User: How does this nanobody sit on its target, a DUF2188 domain-containing protein from Comamonadaceae?

Target: MTQPIELTIEEPLPGAFVWRLLETDAQGASPRILRSAYDASENYETALSAGQRALQSEIRQRTSVKSVKANA

Starting nanobody: QVQLVETGGGLVQPGGSLRLSCTASGFTVSKDWMNWVRQAPGKGLEWLSRIEPGEGKKKYADSVKGRFTISRDNAKNTLYLQMNSLQPDDTAVYFCARLALGPNGYSDWSISWGQGTQVTVSS

The predicted pose of the binder on its target:
Amino acid sequence: MTQPIELTIEEPLPGAFVWRLLETDAQGASPRILRSAYDASENYETALSAGQRALQSEIRQRTSVKSVKANA
Amino acid sequence: QVQLVETGGGLVQPGGSLRLSCTASGFTVSKDWMNWVRQAPGKGLEWLSRIEPGEGKKKYADSVKGRFTISRDNAKNTLYLQMNSLQPDDTAVYFCARLALGPNGYSDWSISWGQGTQVTVSS
Repeated sequence: MTQPIELTIEEPLPGAFVWRLLETDAQGASPRILRSAYDASENYETALSAGQRALQSEIRQRTSVKSVKANA
Repeated sequence: QVQLVETGGGLVQPGGSLRLSCTASGFTVSKDWMNWVRQAPGKGLEWLSRIEPGEGKKKYADSVKGRFTISRDNAKNTLYLQMNSLQPDDTAVYFCARLALGPNGYSDWSISWGQGTQVTVSS
């Protein structure tokens, strides 16, 4: 069962990349910002890596209450 | 209300210099990522420089490194771009831009733009 958390990467200024974690409701509407970058990255790949670490941390935090067996 | 107002543009001959100013209100320039960006006629946005919050680490695009200098005056809440050795290819509308980022990752980032100032380099 996948968590309803979406990682997005945006470039609000040329050469400045920022990430967001969005949580959607059961219908996939009205997304909420769960977490967002506090720093900007010079390229897409660096922002993606930072966002993926934040996503993994969020997923692990949510699953640690129910099960400690979920290791990635 | 966040506002950014650019001034100091104009007509200059090749090899000349200009200093642009960006006066901010509604936020403190030293606390956010402040940037200069330009748009040449019929072209996309080109990022030029930024000054980071706090100690003010500066970064420049290769196209302007050594010719342009970003700075700020915190007492006047104003961002500057000193432009030297200007060439016709530097002709553009110049914008200042604020990238506000959250301190702990639970606040959203946001972007604010000035209205721009025209720089024309022509003989």

Advisor: All structures and outcomes here are computed predictions, not measurements. Numbering is sequential along each chain, and residues are the nanobody's unless marked as the target's.

In CDR3, Trp109 lies against target Glu10, Pro12, Val18 and Arg20, while Asp108 forms a salt bridge with that arginine. Asn35, Ile111 and Trp113 surround target Leu13. In CDR2, Arg50 and Lys59 pair with target Glu42.

User: Does tyrosine in place of Arg50 improve recognition of the target?

Advisor: No, predicted recognition worsens greatly. Tyrosine lacks the positive charge that pairs with target Glu42, a likely cause, though the variant has no reliable pose to inspect.

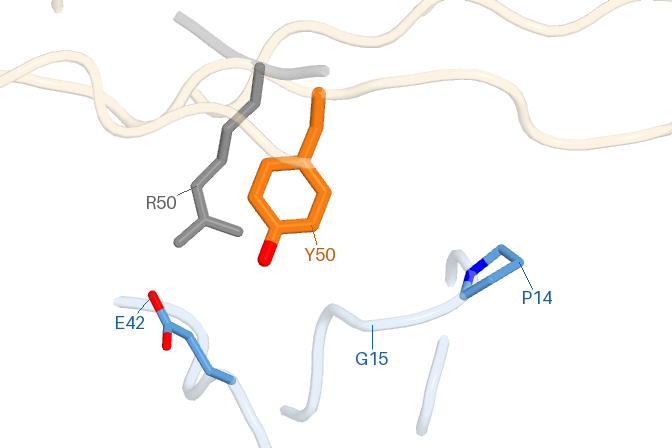
Tyrosine (orange) in place of Arg50 (gray), with target Pro14, Gly15 and Glu42 in blue. Each close-up shows one of several predicted models, with close polar atoms joined by dashes; a bond that most other predictions lack is treated as absent in the text.

User: Verdict on tryptophan in place of Asp108?

Advisor: Predicted to be detrimental. This candidate's placement is uncertain, but a neutral ring cannot reproduce the salt bridge to target Arg20.

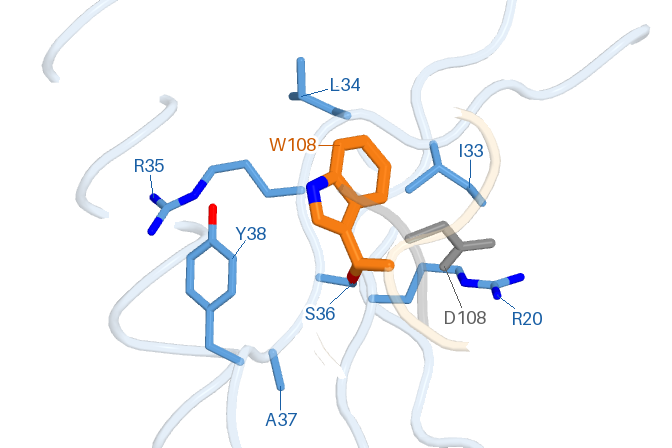
Tryptophan in place of Asp108, near target Arg20, Ile33 and Ser36.

User: I need a binder at least as good as the parent sequence. Does proline in place of Gly105 clear that bar?

Advisor: Yes, it is predicted to surpass it, and becomes the parent sequence. Proline keeps glycine's backbone hydrogen bond with target Ser36 and adds packing against target Arg35 and Tyr38. That, perhaps with a stiffer loop, seems to outweigh losing Ser107's hydrogen bond to target Ser36.

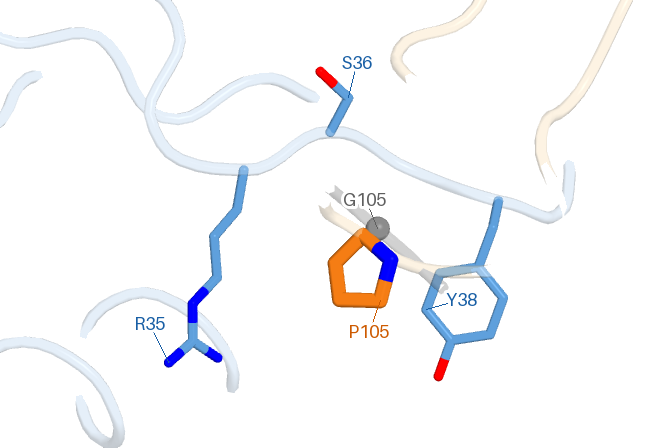
Proline in place of Gly105, with target Arg35, Ser36 and Tyr38.

User: Is binding preserved, improved or reduced with leucine in place of Asp108?

Advisor: Predicted binding is sharply reduced. Aspartate pairs with target Arg20 and hydrogen-bonds to target Ser36. Leucine's side chain can do neither, which may be why no dependable pose emerges.

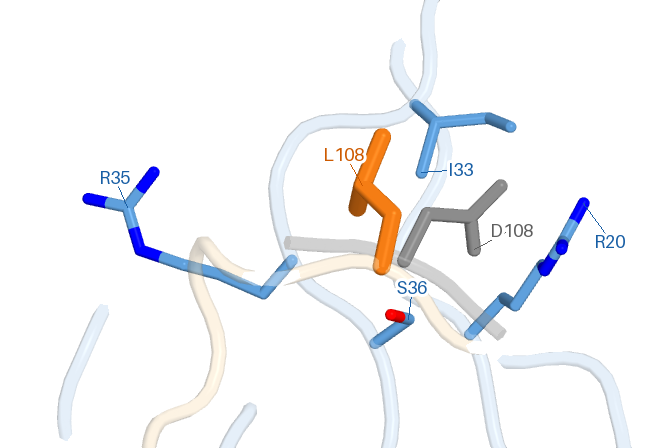
Leucine in place of Asp108, near target Arg20, Ile33 and Ser36.

User: Is the candidate with alanine in place of Tyr106 predicted to be the better binder?

Advisor: No, predicted worse. Tyrosine rests against target Arg35, whereas alanine makes no lasting contact, and Pro105 loses that arginine too. New contacts from Trp33 and Arg50 to target residues 14 to 16 apparently do not compensate.

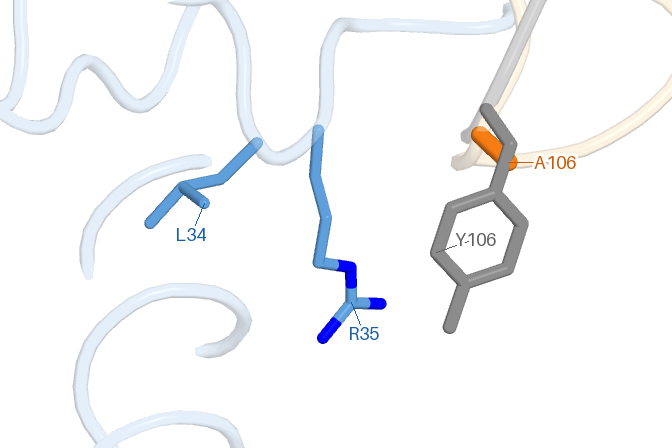
Alanine in place of Tyr106, with target Leu34 and Arg35.

User: Does leucine in place of Gly102, with tyrosine in place of Asp108, improve or worsen binding?

Advisor: It greatly worsens predicted binding, leaving no trustworthy pose. Gly102 only grazes target Tyr38, while Asp108 supplies the salt bridge to target Arg20. Losing that bridge is a plausible cause, but the two mutations cannot be separated.

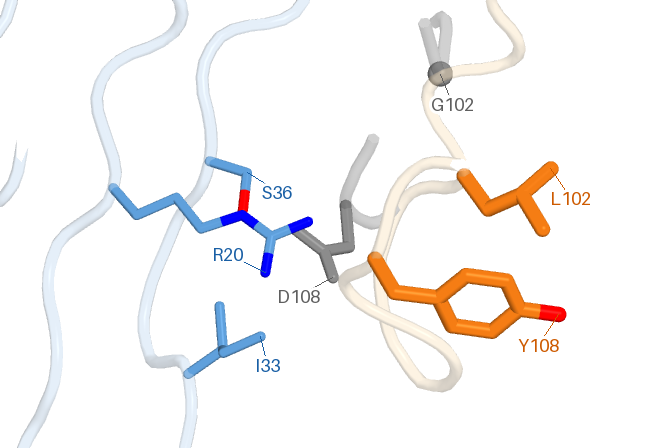
Leucine in place of Gly102 and tyrosine in place of Asp108, with target Arg20, Ile33 and Ser36.

User: Do isoleucine in place of Glu52 and glutamate in place of Pro105 improve recognition?

Advisor: Yes, predicted recognition improves, and both enter the parent sequence. Glu105 keeps proline's packing and backbone hydrogen bond, reaches target Trp19, and adds a salt bridge to the positively charged target Arg35. Position 52 has no stable contact before or after. The contacts point toward Glu105, but neither mutation is tested alone.

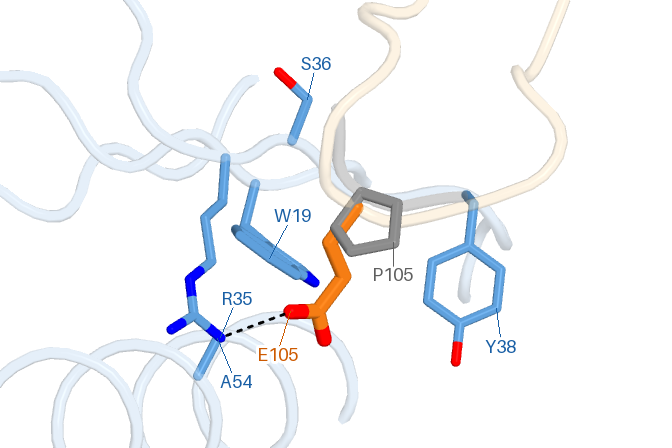
Glutamate in place of Pro105, near target Trp19, Arg35, Ser36 and Tyr38.

User: Verdict on arginine in place of Leu99?

Advisor: Strongly detrimental in the prediction. Leucine lightly brushes target Pro12, Leu13, Ala16, Val18 and Ala40. These nonpolar surroundings probably suit a long, charged side chain poorly, although the new pose is unresolved.

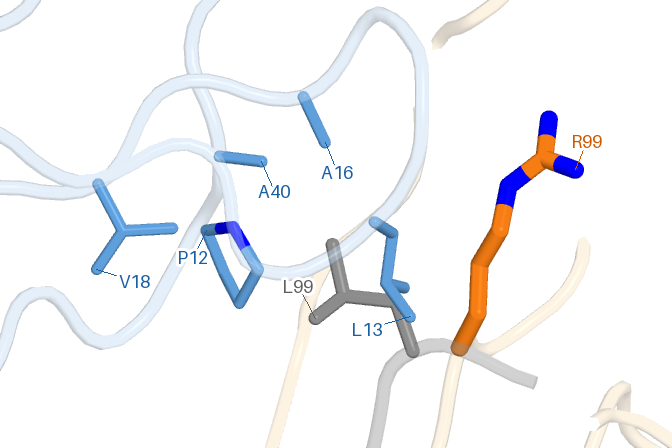
Arginine in place of Leu99, with target Pro12, Leu13, Ala16, Val18 and Ala40.

User: With serine in place of Pro103 and aspartate in place of Asn104, does the candidate at least match the parent sequence?

Advisor: No, it is predicted to fall far short. Both original residues only skim target Tyr38; serine still does, while aspartate has no steady contact. However, neighbouring Glu105 loses its salt bridge to target Arg35 and its backbone bond to target Ser36, suggesting that this stretch positions the loop.

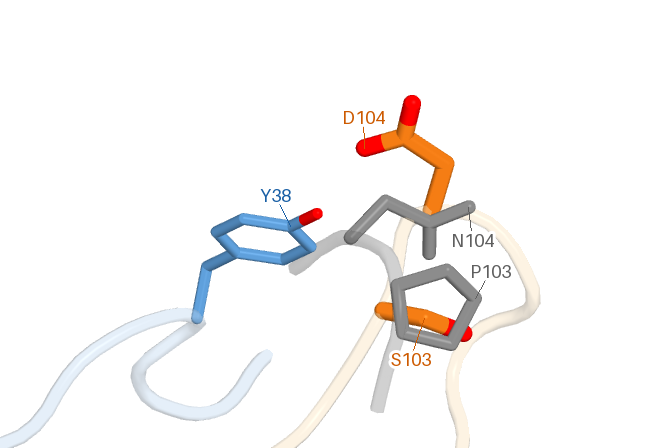
Serine in place of Pro103 and aspartate in place of Asn104, with target Tyr38.

User: Is binding preserved, improved or reduced with asparagine in place of Trp109?

Advisor: Modelled binding is greatly reduced, with no convincing pose. Tryptophan spans target Glu10, Pro12, Val18 and Arg20 and hydrogen-bonds to the backbone of target Trp19. Asparagine is presumably too small and polar to cover that surface.

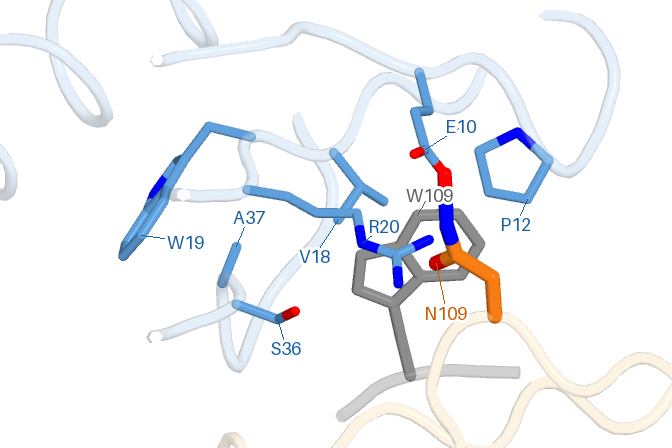
Asparagine in place of Trp109, near target Glu10, Pro12, Val18, Trp19 and Arg20.

User: Is valine in place of Ile111 predicted to give the better binder?

Advisor: Yes, predicted better, so it joins the parent sequence. Valine keeps isoleucine's contacts with target Pro12 and Leu13. Meanwhile Arg50 gains a hydrogen bond to the backbone of target Pro14 and packing against target Gly15. The smaller side chain may let this target loop settle more snugly.

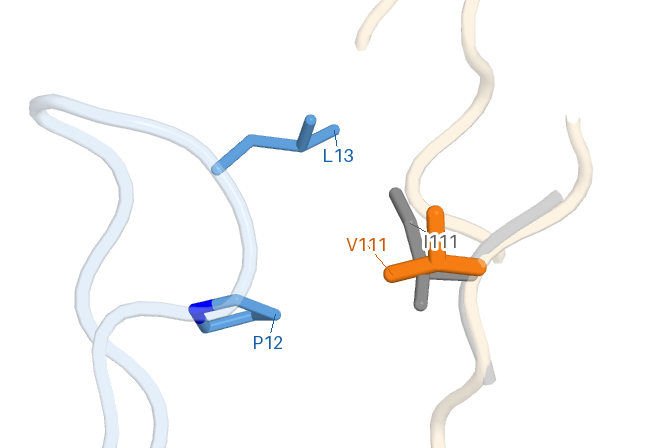
Valine in place of Ile111, with target Pro12 and Leu13.

User: Can you tell me whether leucine in place of Ser107 improves or worsens binding?

Advisor: It worsens predicted binding. Like serine, leucine makes only glancing contact around target Ser36. Elsewhere, Trp109 loses its backbone hydrogen bond to target Arg20, and Trp33 and Arg50 lose some packing, so the extra bulk may shift the fit.

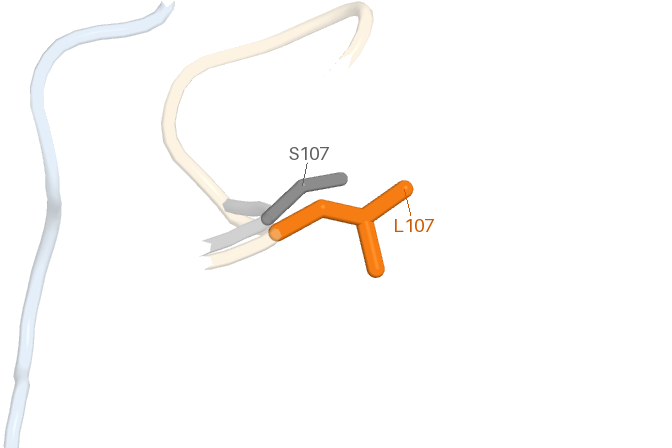
Leucine in place of Ser107.

User: Do valine in place of Ala97 and histidine in place of Asp108 confer improved recognition?

Advisor: No, predicted recognition worsens. Position 97 still meets target Leu13, but Trp113 no longer does, and Arg50 lets go of target Pro14 and Gly15. Histidine retains the hydrogen bond to target Ser36 but loses the salt bridge to target Arg20. Either mutation could be responsible.

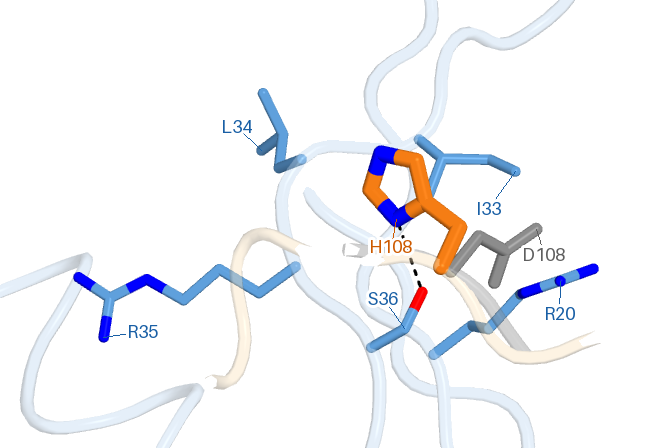
Histidine in place of Asp108, near target Arg20, Ile33, Arg35 and Ser36.

User: Verdict on methionine in place of Trp109?

Advisor: Predicted to be highly detrimental. Methionine lies against the same target residues, but the hydrogen bonds to target Trp19 and Arg20 disappear. Hydrophobic contact alone seems insufficient without tryptophan's broad ring and its NH donor.

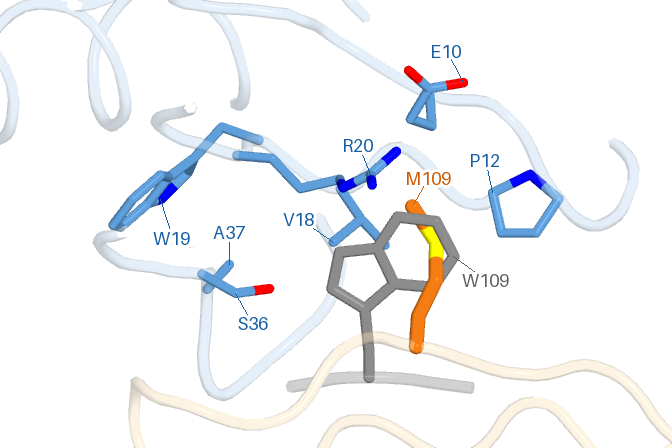
Methionine in place of Trp109, near target Pro12, Val18, Trp19 and Arg20.

User: Does a candidate with isoleucine in place of Asn104 and valine in place of Ser107 clear the parent sequence's bar?

Advisor: No, it is predicted to fall well short. Both positions lose their faint contact with target Ser36. Arg50 also releases target Pro14 and Gly15, and Trp109 loses its backbone bond to target Arg20. One or both branched side chains may distort the loop.

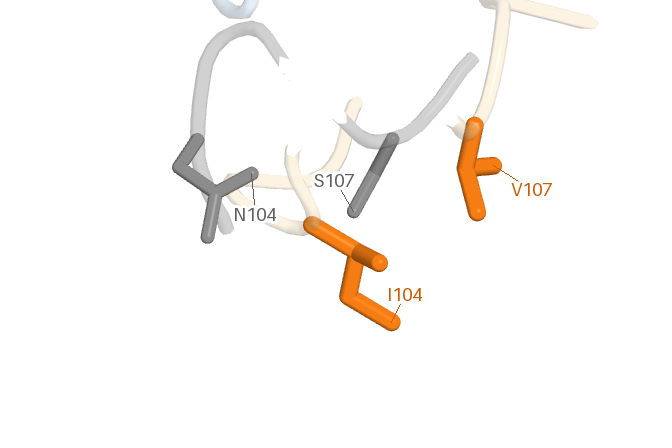
Isoleucine in place of Asn104 and valine in place of Ser107, with the old binder laid onto the new pose.

User: Is binding preserved, improved or reduced with valine in place of Asp108?

Advisor: Computed binding is much reduced. Valine touches target Ile33 but gives up aspartate's bonds to target Arg20 and Ser36. A regained hydrogen bond from the Ser107 backbone to target Ser36 appears to be a poor substitute.

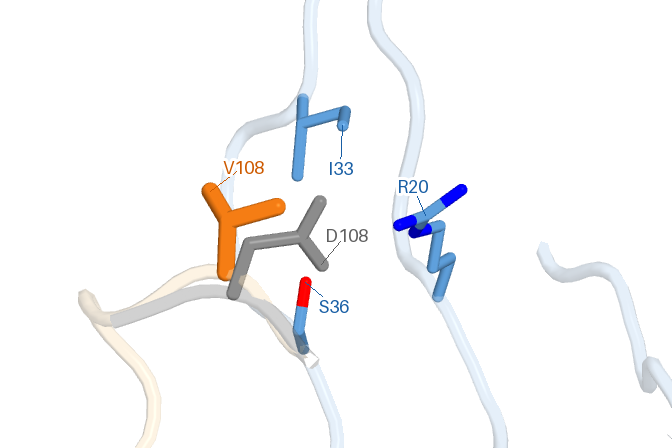
Valine in place of Asp108, with target Arg20, Ile33 and Ser36.

User: Is asparagine in place of Ser107 predicted to make a better binder?

Advisor: No, predicted far worse. Where serine hardly reaches the target, asparagine hydrogen-bonds to target Tyr38. Yet Glu105 loses target Trp19, and Arg50 loses target Pro14 and Gly15. The local gain may come at the expense of the wider fit.

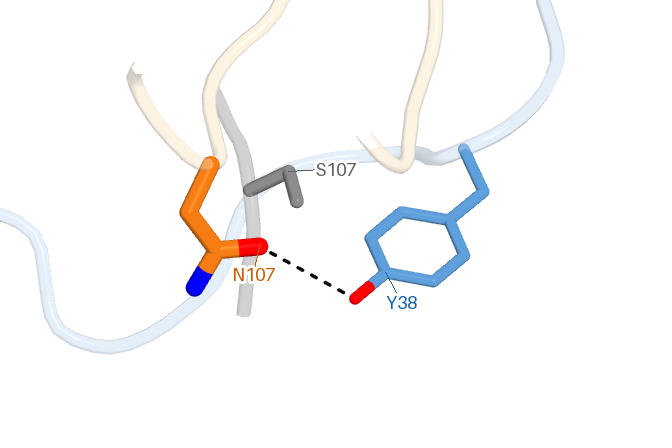
Asparagine in place of Ser107, with target Tyr38.

User: Does tryptophan in place of Arg50 improve or worsen binding?

Advisor: It worsens predicted binding. Tryptophan leans on target Glu42 without arginine's salt bridge or its contacts with target Pro14 and Gly15. As with tyrosine, the missing charge probably matters.

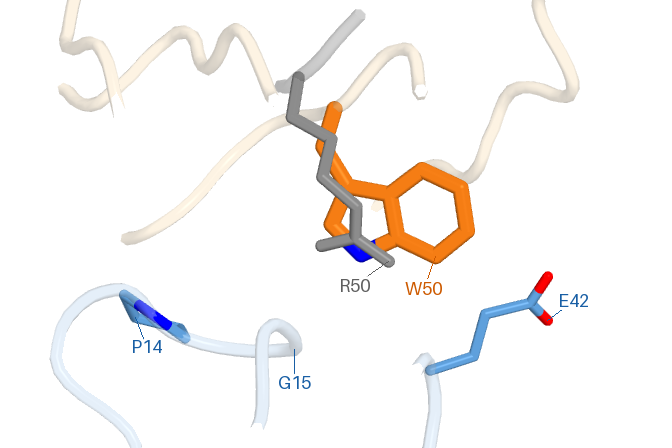
Tryptophan in place of Arg50, with target Pro14, Gly15 and Glu42.

User: Which design comes out best, and what does this target want?

Advisor: The best carries isoleucine in place of Glu52, glutamate in place of Gly105 and valine in place of Ile111. It is predicted to be far better than the start, with moderate confidence in its interface.

Final nanobody: QVQLVETGGGLVQPGGSLRLSCTASGFTVSKDWMNWVRQAPGKGLEWLSRIIPGEGKKKYADSVKGRFTISRDNAKNTLYLQMNSLQPDDTAVYFCARLALGPNEYSDWSVSWGQGTQVTVSS

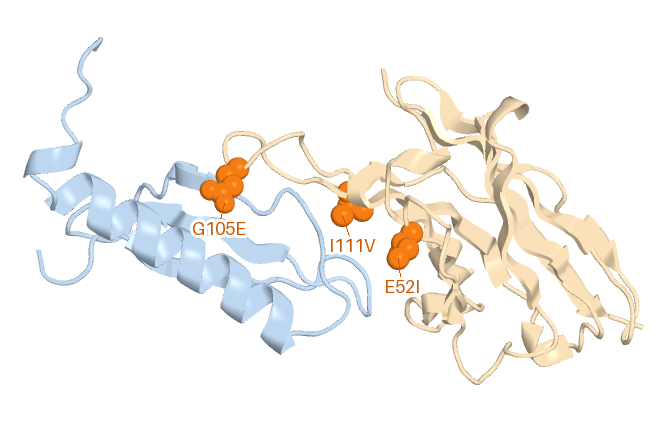
The final complex, with the target pale blue, the binder pale orange and the changed side chains as orange spheres.

The predictions favor tryptophan at 109, for both packing and hydrogen bonding, amid complementary charges: Asp108 for target Arg20, Arg50 for target Glu42 and probably Glu105 for target Arg35, which Tyr106 also covers. Around target Pro12 and Leu13 they favor nonpolar side chains, with leucine at 99 and the compact valine at 111.

They disfavor trading the charges at 50 and 108 for hydrophobic or aromatic groups, putting arginine at 99, or shrinking 106 or 109. They also favor keeping Pro103, Asn104 and Ser107, which scarcely meet the target but may shape CDR3, although only Ser107 is tested alone.